Editing a nanobody against an archaeal DUF2769 protein

The target is a DUF2769 domain-containing protein from Archaea, and this sequence may cover just one domain of it. The site spans two largely helical stretches and nearby loops. All structures and binding effects here come from computation, not measurement.

Target: MEGMKDMSEEERTQAIEKIKEVCKTFCGECPSYKGTGETELAFCALGKSNAIKEEKGCLCPSCPITGQMSLRWNYYCTRGAGKEQSAAGNAEK

Starting nanobody: QVQLQQSGGGLVQAGGSLRLSCAASGRTSSILFMGWFRQAPGKEREFVGGILIKYGRITYADSVRGRFTISRDDAKATVYLQMNSLKPEDTAVYYCATVVYDYDPPYGYYETIWGQGTQVTVSS

Co-folded model of the target and the binder:
């Protein structure tokens, strides 16, 4: 998050595309994600899903991407990206 | 490059135990995550448990918490899944997975590497 503030929009877009391969393993396998019709990924960086409504469990604490980004929230798919949750003052986990 | 070798598995009676191993070789310093997913017949693959290597954080799926334990042997680059109090619903193919990050200018490179799969069958 903080490191991405210094990137150009093109650089940020490319970085997010690279992490989506990992997102398939975590978000894509997440009980809150499955069965929702959602096809997007990387909610921790891109913002919340329009399709995911229920919080049925979260794999973000297991995900190396949120670890590398020093993100300390969960349920980014329903509550917003790390930037949004930081700004809202959401409880850190 | 990282390669995975799974071992363990087999047939066991309900209430029994098994231990799975996942040994990594190659550029193991690039490993960020090691863990297990499983896929039962007719079901989607699901997360079982894993460890974030850098931070030492271990997490488990709710369905296995308290029955399965993850441990590691850093000298052997190996992670173990001890499965106790096994139930018929634990029957699945278990896949070890690792996430690696290699810096490759101008951008880094992430890869998820999957083991070959190990059948675990729990009879009632």
């Amino acid at each position: 998050m903080e490191g991405m503030k210094d990137m150009s929009e093109e650089e940020r877009t490319q970085a997010i595309e690279k992490i989506k391969e990992v997102c398939k393993t975590f978000c894509g396998e997440c009980p809150s994600y499955k069965g929702t019709g959602e096809t997007e990924l990387a909610f921790c960086a891109l913002g919340k899903s329009n399709a995911i409504k229920e919080e049925k469990g979260c794999l973000c604490p297991s995900c190396p991407i949120t670890g590398q980004m020093s993100l300390r929230w969960n349920y980014y798919c329903t509550r917003g990206a790390g930037k949004e949750q930081s700004a809202a003052g959401n409880a850190e986990k | 490059q990282v390669q995975l070798q799974q071992s363990g598995g087999g047939l066991v009676q309900a209430g029994g135990s098994l231990r799975l191993s996942c040994a990594a070789s190659g550029r193991t310093s690039s490993i960020l995550f090691m863990g297990w997913f499983r896929q039962a017949p007719g079901k989607e693959r699901e997360f079982v448990g894993g460890i974030l290597i850098k931070y030492g954080r271990i997490t488990y799926a709710d369905s296995v918490r308290g029955r399965f334990t993850i441990s590691r042997d850093d000298a052997k680059a190996t992670v173990y899944l001890q499965m106790n109090s096994l139930k018929p619903e634990d029957t699945a193919v278990y896949y070890c997975a690792t996430v690696v990050y290699d810096y490759d200018p101008p951008y880094g490179y992430y890869e998820t590497i999957w083991g070959q799969g190990t059948q675990v069958t729990v009879s009632s």

Both chains are numbered sequentially, without an antibody numbering scheme. Each variant is built on the best design so far and compared with it, beginning with the starting nanobody.

True or false: L52D, R57W and V99F weaken predicted binding.

Result: True, by a lot. In the starting design, CDR2's Leu52 and Arg57 cover the target's Pro61, Ser62 and Pro64, while CDR3's Val99 nestles against its Val22, Phe26 and Pro64. The variant has no reliable pose. Charge or bulk may disrupt this largely nonpolar patch.

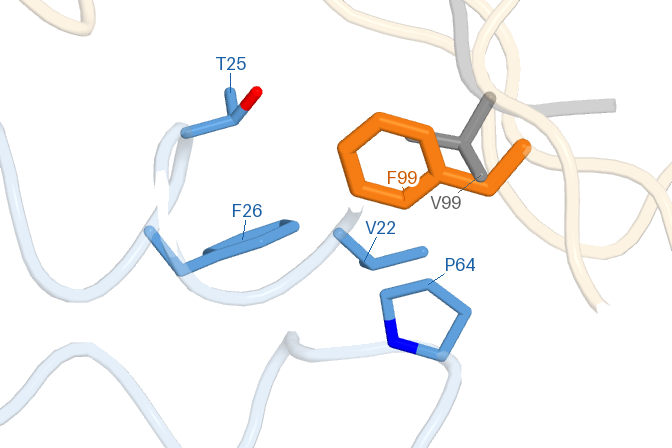
V99F beside the target's Val22, Phe26 and Pro64, with the old side chain gray, the new orange and target residues blue. Each close-up shows one of several predicted models, with close polar atoms joined by dashes; the text goes by what most predictions agree on, which may be fewer bonds.

Are L32P, Y107T and G108P likely to make the binder stickier?

Result: No, likely less sticky. CDR1's Leu32 rests on the target's Pro64, while CDR3's Tyr107 hydrogen-bonds to its Gln14 and Gly108 grazes its Lys18. The variant's placement is uncertain, perhaps because prolines restrict the loops' shapes.

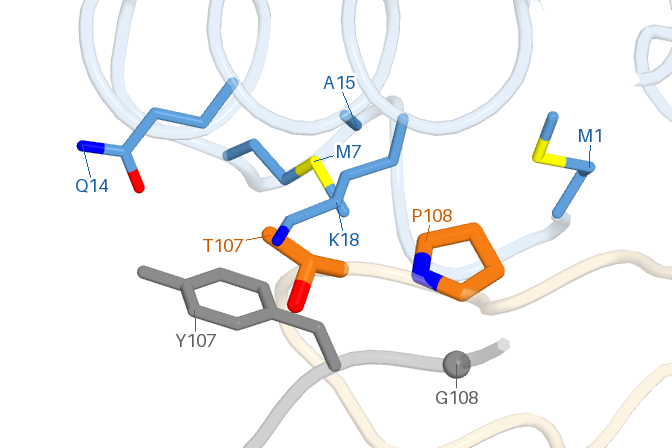
Y107T and G108P near the target's Gln14 and Lys18.

Could Y55D, V99P and Y110G boost predicted binding?

Result: No, they likely reduce it sharply. CDR2's Tyr55 bonds to the backbone of the target's Gly67, and CDR3's Tyr110 spreads over its Lys18, Ile19, Val22, Ile65 and Gln68. No dependable complex emerges. Removing both rings while altering Val99 probably sacrifices too much packing.

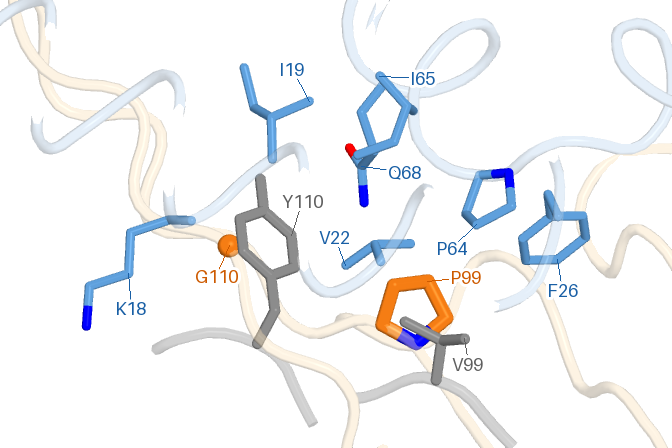
Y110G and V99P facing the target's Ile19, Val22, Pro64 and Ile65.

Evaluate V99M with T112D: better, worse or equivalent?

Result: A much worse predicted binder, with no settled pose. CDR3's Thr112 normally hydrogen-bonds to the target's Thr25. Aspartate may dislike the target's nearby Glu21, or methionine may overfill Val99's niche.

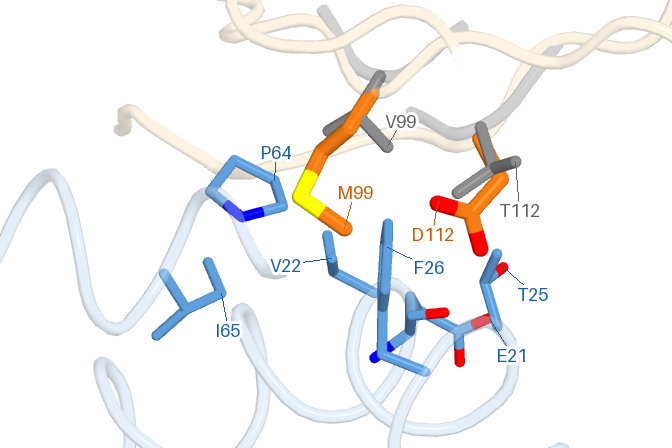
V99M and T112D, overlaid on the earlier pose, near the target's Val22 and Thr25.

Do L52M and Y101S push predicted affinity up or down?

Result: Neither, it seems. Met52 keeps leucine's target contacts and adds Cys63. In CDR3, Ser101 gives up tyrosine's faint touch on the target's Gln68, and the binder's Tyr107 and Tyr110 lose some packing. Gains and losses may cancel.

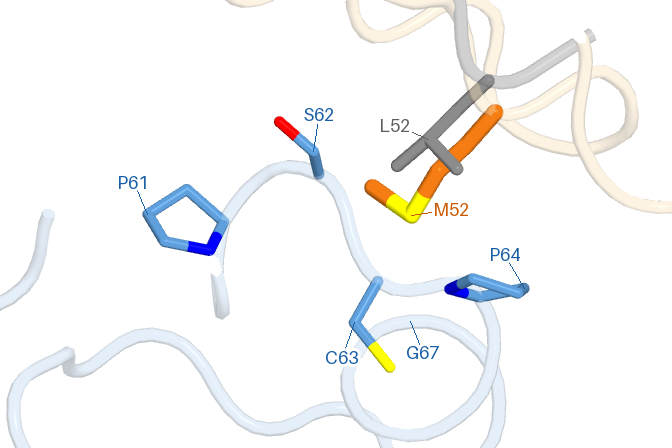
L52M beside the target's Ser62, Cys63 and Pro64.

True or false: F33S with T112N lowers predicted affinity.

Result: True, it drops. CDR1's Phe33 bridges the target's Phe26 and Pro64, a greasy surface that serine could hardly cover. The variant cannot be placed reliably, though, and replacing Thr112 may also contribute.

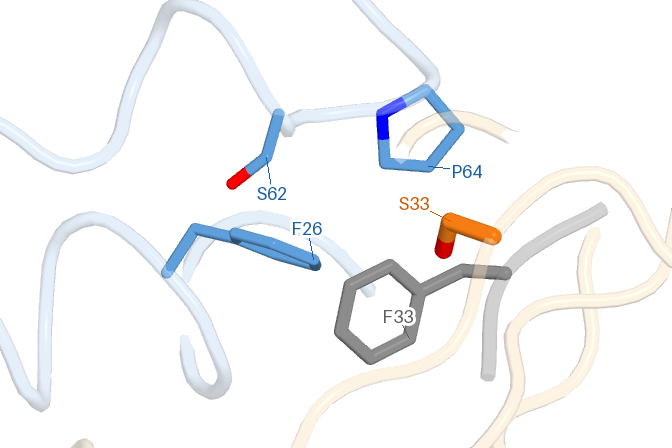
F33S opposite the target's Phe26 and Pro64.

Are L52F and Y101I likely to make the binder stickier?

Result: No, likely less sticky, and the pose is unresolved. Since the binder's Tyr101 contributes little contact, I suspect the rigid ring at 52, which may fit against the target's Ser62 and Pro64 less easily than flexible methionine.

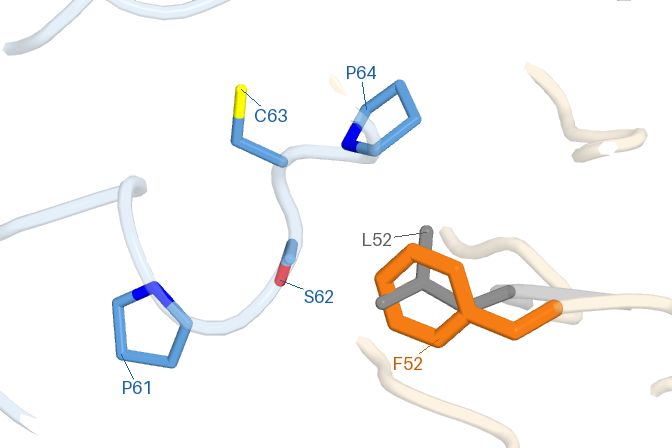
L52F next to the target's Ser62 and Pro64.

Could L32V with Y101L strengthen predicted binding?

Result: No, it likely stays level. Val32 still reaches the target's Pro64, so a smaller aliphatic group seems sufficient. Leu101 leans on the target's Gln68, but the binder's Tyr110 loses its hydrogen bond there.

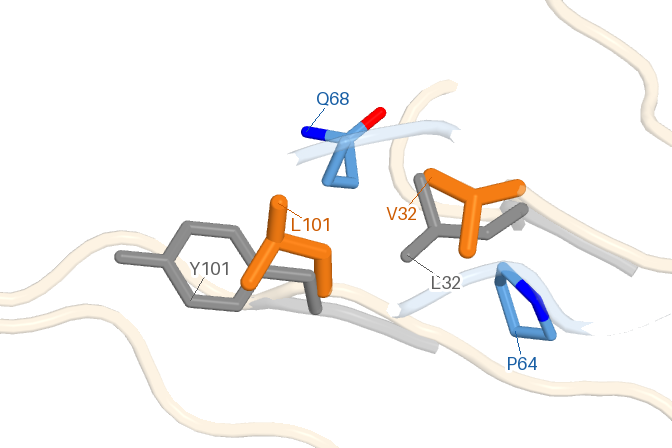
L32V and Y101L by the target's Pro64 and Gln68.

Evaluate L52A, R57F and Y110P: better, worse or equivalent?

Result: A worse predicted binder, without a trustworthy pose. Alanine offers the target's Pro64 less surface, phenylalanine replaces the arginine on its Pro61, and proline cannot match Tyr110's reach across its Ile19 and Ile65. Any of these could be responsible.

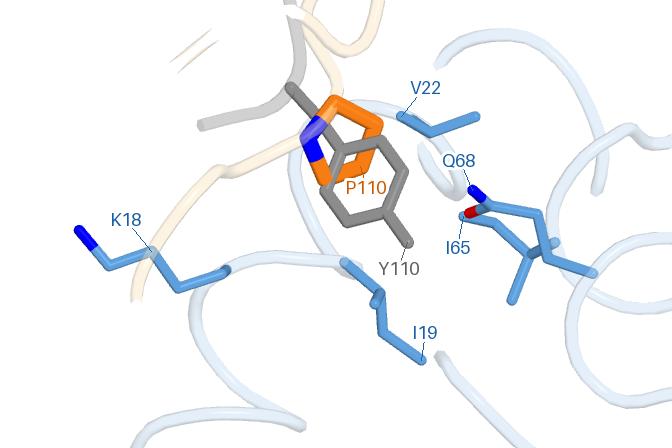
Y110P, overlaid on the earlier pose, near the target's Ile19, Val22 and Ile65.

Which way do T59Y and Y107S move predicted affinity?

Result: Neither way, apparently. In CDR2, Tyr59 keeps threonine's packing on the target's Pro61 and Ser62, trading a hydrogen bond to Ser62 for one to the Cys58 backbone. Ser107 loses the ring's packing but bonds to the target's Lys18. These look like even exchanges.

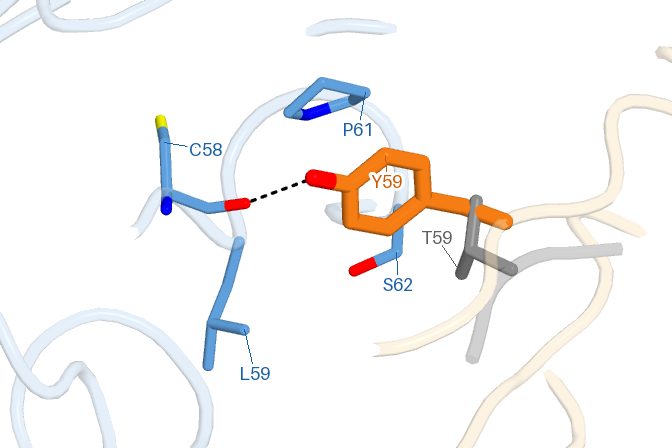
T59Y alongside the target's Cys58, Pro61 and Ser62.

True or false: Y55I, V99Y and G108R make a weaker predicted binder.

Result: True, far weaker, with no credible placement. Isoleucine cannot reproduce Tyr55's bond to the target's Gly67, arginine brings positive charge near its Lys18, and tyrosine may crowd the space Val99 fills.

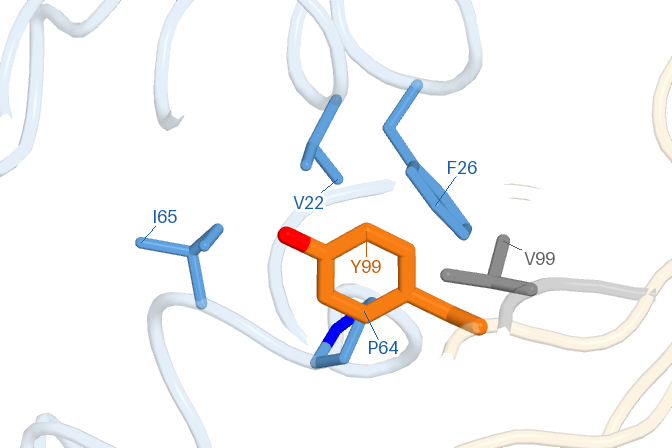
V99Y among the target's Val22, Phe26 and Pro64.

Are Y101W and Y107R likely to make the binder stickier?

Result: No, likely unchanged. Trp101 finds no lasting partner. Arg107 swaps tyrosine's contacts with the target's Gln14 and Lys18 for a salt bridge to its Glu11, suggesting that this polar patch accepts different chemistries.

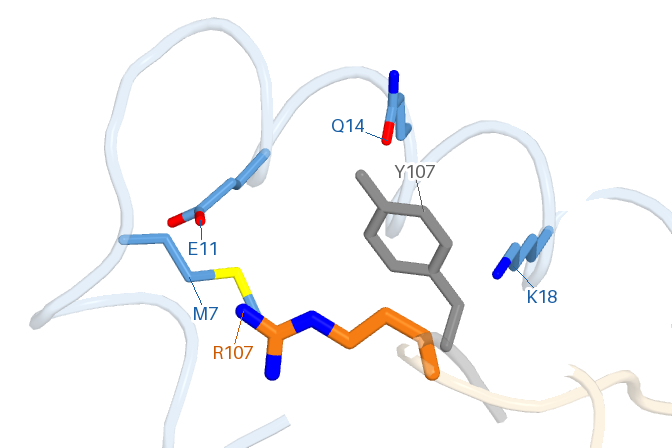
Y107R near the target's Glu11, Gln14 and Lys18.

Could L32I, L52Q and Y107W boost predicted binding?

Result: Yes, they likely do, and this becomes the best design so far. Ile32 holds the target's Pro64 and adds Gln68. Gln52 shifts from Pro64 toward the target's Cys63 and Gly67, while Trp107 leaves Gln14 and Lys18 for its Met7 and Glu11. The new packing may outweigh hydrogen bonds lost at binder positions 107, 110 and 112, though no single edit can take the credit.

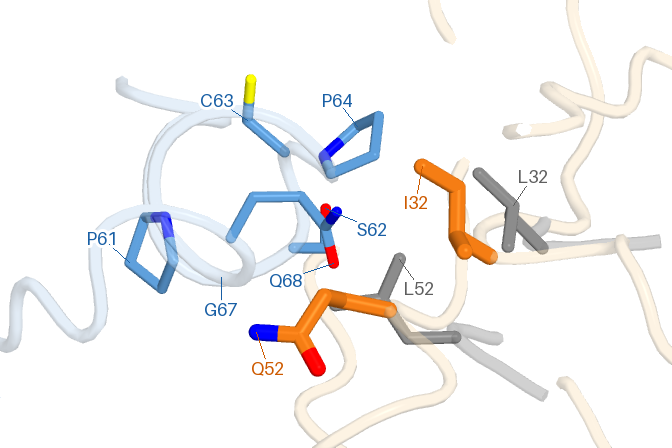
L52Q and L32I around the target's Cys63, Pro64, Gly67 and Gln68.

Evaluate Y55Q with Y101Q: better, worse or equivalent?

Result: A better predicted binder, and both edits carry forward. Gln55 stays on the target's Gly67 but drops tyrosine's recently acquired bond to Ser70. Gln101 turns a glancing contact into a hydrogen bond with the target's Gln68, and the binder's Gln52 now bonds to the backbone of Pro61 and Cys63. Amides both donate and accept hydrogen bonds, which may suit this polar edge.

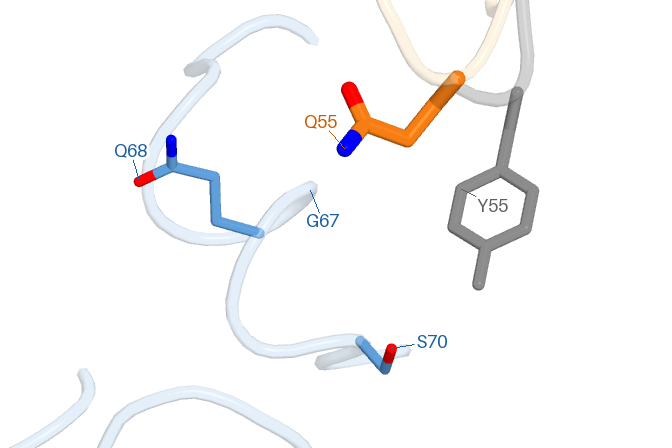
Y55Q beside the target's Gly67 and Ser70.

Do G108T and T112S push predicted affinity up or down?

Result: Up, making this the best design so far. Thr108 only brushes the target's Lys18, as glycine did. Ser112 sheds threonine's packing but offers the same hydroxyl bond to the target's Thr25, a bond that comes and goes between models. Elsewhere, the binder's Gln52 gains contact with Pro64, and its framework Trp114 with Glu29. The edited residues' own contacts do not explain the improvement.

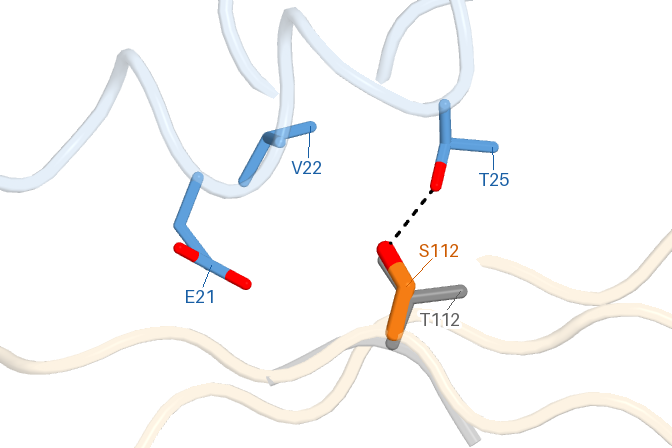
T112S by the target's Val22 and Thr25.

True or false: restoring starting residues with Q52L, Q55Y and W107Y weakens predicted binding.

Result: True, so these reversions are dropped. Leu52 touches only the target's Pro64 and cannot make glutamine's bonds to the target backbone, a plausible cause. Tyr55 still meets the target's Gly67. Tyr107 keeps the target's Glu11 and Gln14 but misses Lys18, which tryptophan reaches in the best design so far.

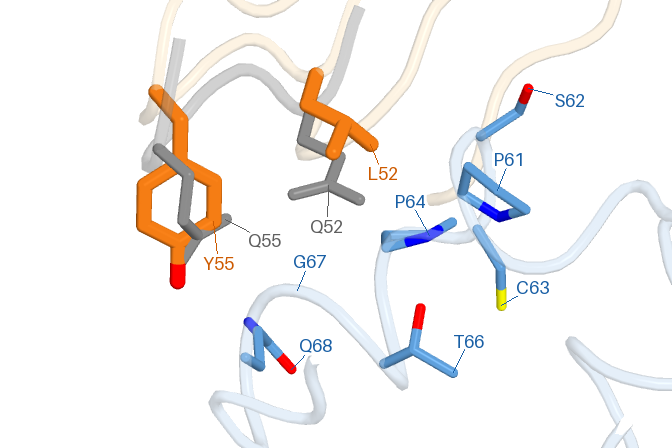
Q52L and Q55Y along the target's Pro61, Cys63, Pro64 and Gly67.

Are I32F and T108E likely to make the binder stickier?

Result: No, likely far less sticky. Phe32 leaves the target's Pro64 for Gln68, while Glu108 merely skims its Lys18 without a salt bridge. The binder's Gln52 also loses Pro64, and its Gln101 loses the Gln68 bond. The ring may be pushing these neighbors aside, though glutamate could share the blame.

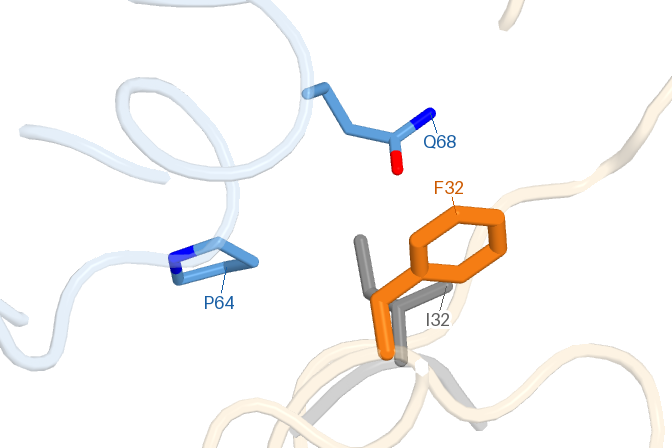
I32F near the target's Pro64 and Gln68.

Could W107G with S112H raise predicted affinity?

Result: No, they likely lower it. Glycine forfeits tryptophan's packing on the target's Glu11, Gln14 and Lys18. His112 keeps the bond to the target's Thr25 and adds contacts with Val22 and the Glu21 backbone, yet the binder's Gln52 and Tyr109 lose packing. Local gains apparently fail to offset the wider losses.

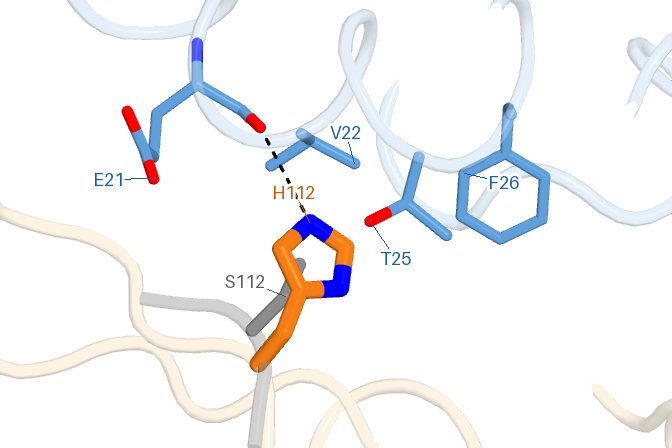
S112H against the target's Glu21, Val22 and Thr25.

Evaluate V99G, Y109L and Y110E: better, worse or equivalent?

Result: A far worse predicted binder, with no convincing pose. In CDR3, glycine removes Val99's side chain, leucine replaces the ring on the target's Lys18, and glutamate puts charge where Tyr110 covers its Ile19, Val22 and Ile65. Together they probably dismantle the hydrophobic center.

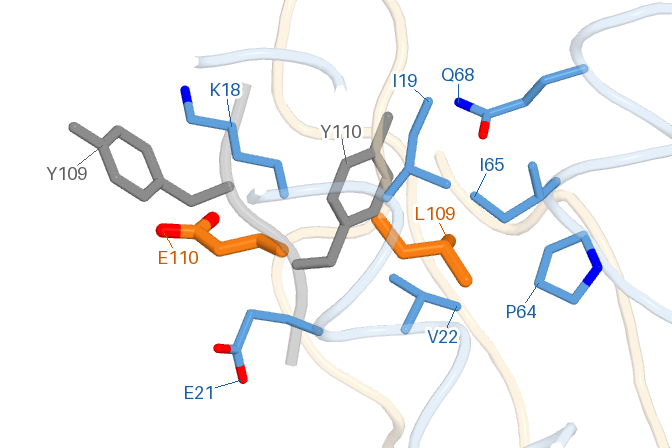
Y110E and Y109L facing the target's Lys18, Ile19, Val22 and Ile65.

The best design overall carries L32I, L52Q, Y55Q, Y101Q, Y107W, G108T and T112S. Its interface is modelled with confidence, and it is predicted to bind far better than the starting nanobody.

Final sequence: QVQLQQSGGGLVQAGGSLRLSCAASGRTSSIIFMGWFRQAPGKEREFVGGIQIKQGRITYADSVRGRFTISRDDAKATVYLQMNSLKPEDTAVYYCATVVQDYDPPWTYYESIWGQGTQVTVSS

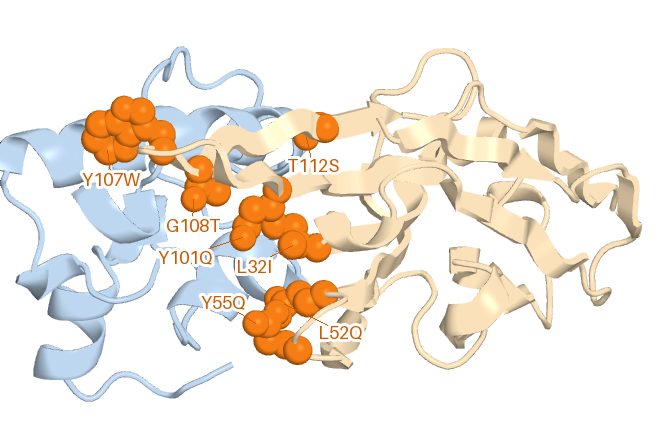
The final complex, with the target pale blue, the binder pale orange and side chains that differ from the start as orange spheres.

So what does this target want? The predictions favor hydrophobic cover for its Ile19, Val22, Phe26, Pro64 and Ile65, supplied by the binder's Phe33, Val99 and Tyr110, with a modest aliphatic side chain at 32. Every variant replacing one of those three residues fares worse, though always with other edits present.

Around that center, the predictions favor glutamine at binder position 52 to bond with the target backbone, glutamines at 55 and 101 beside the target's Gly67 and Gln68, and a small hydroxyl at 112 for its Thr25. Binder position 107 tolerates some variety, but tryptophan features in the best design. The framework adds salt bridges, never tested by an edit, from the binder's Glu44 and Arg45 to the target's Lys34 and Glu29.

The same predictions argue against aromatic rings at binder positions 32, 52 and 99, prolines introduced into the contact loops, and acidic side chains near the hydrophobic center.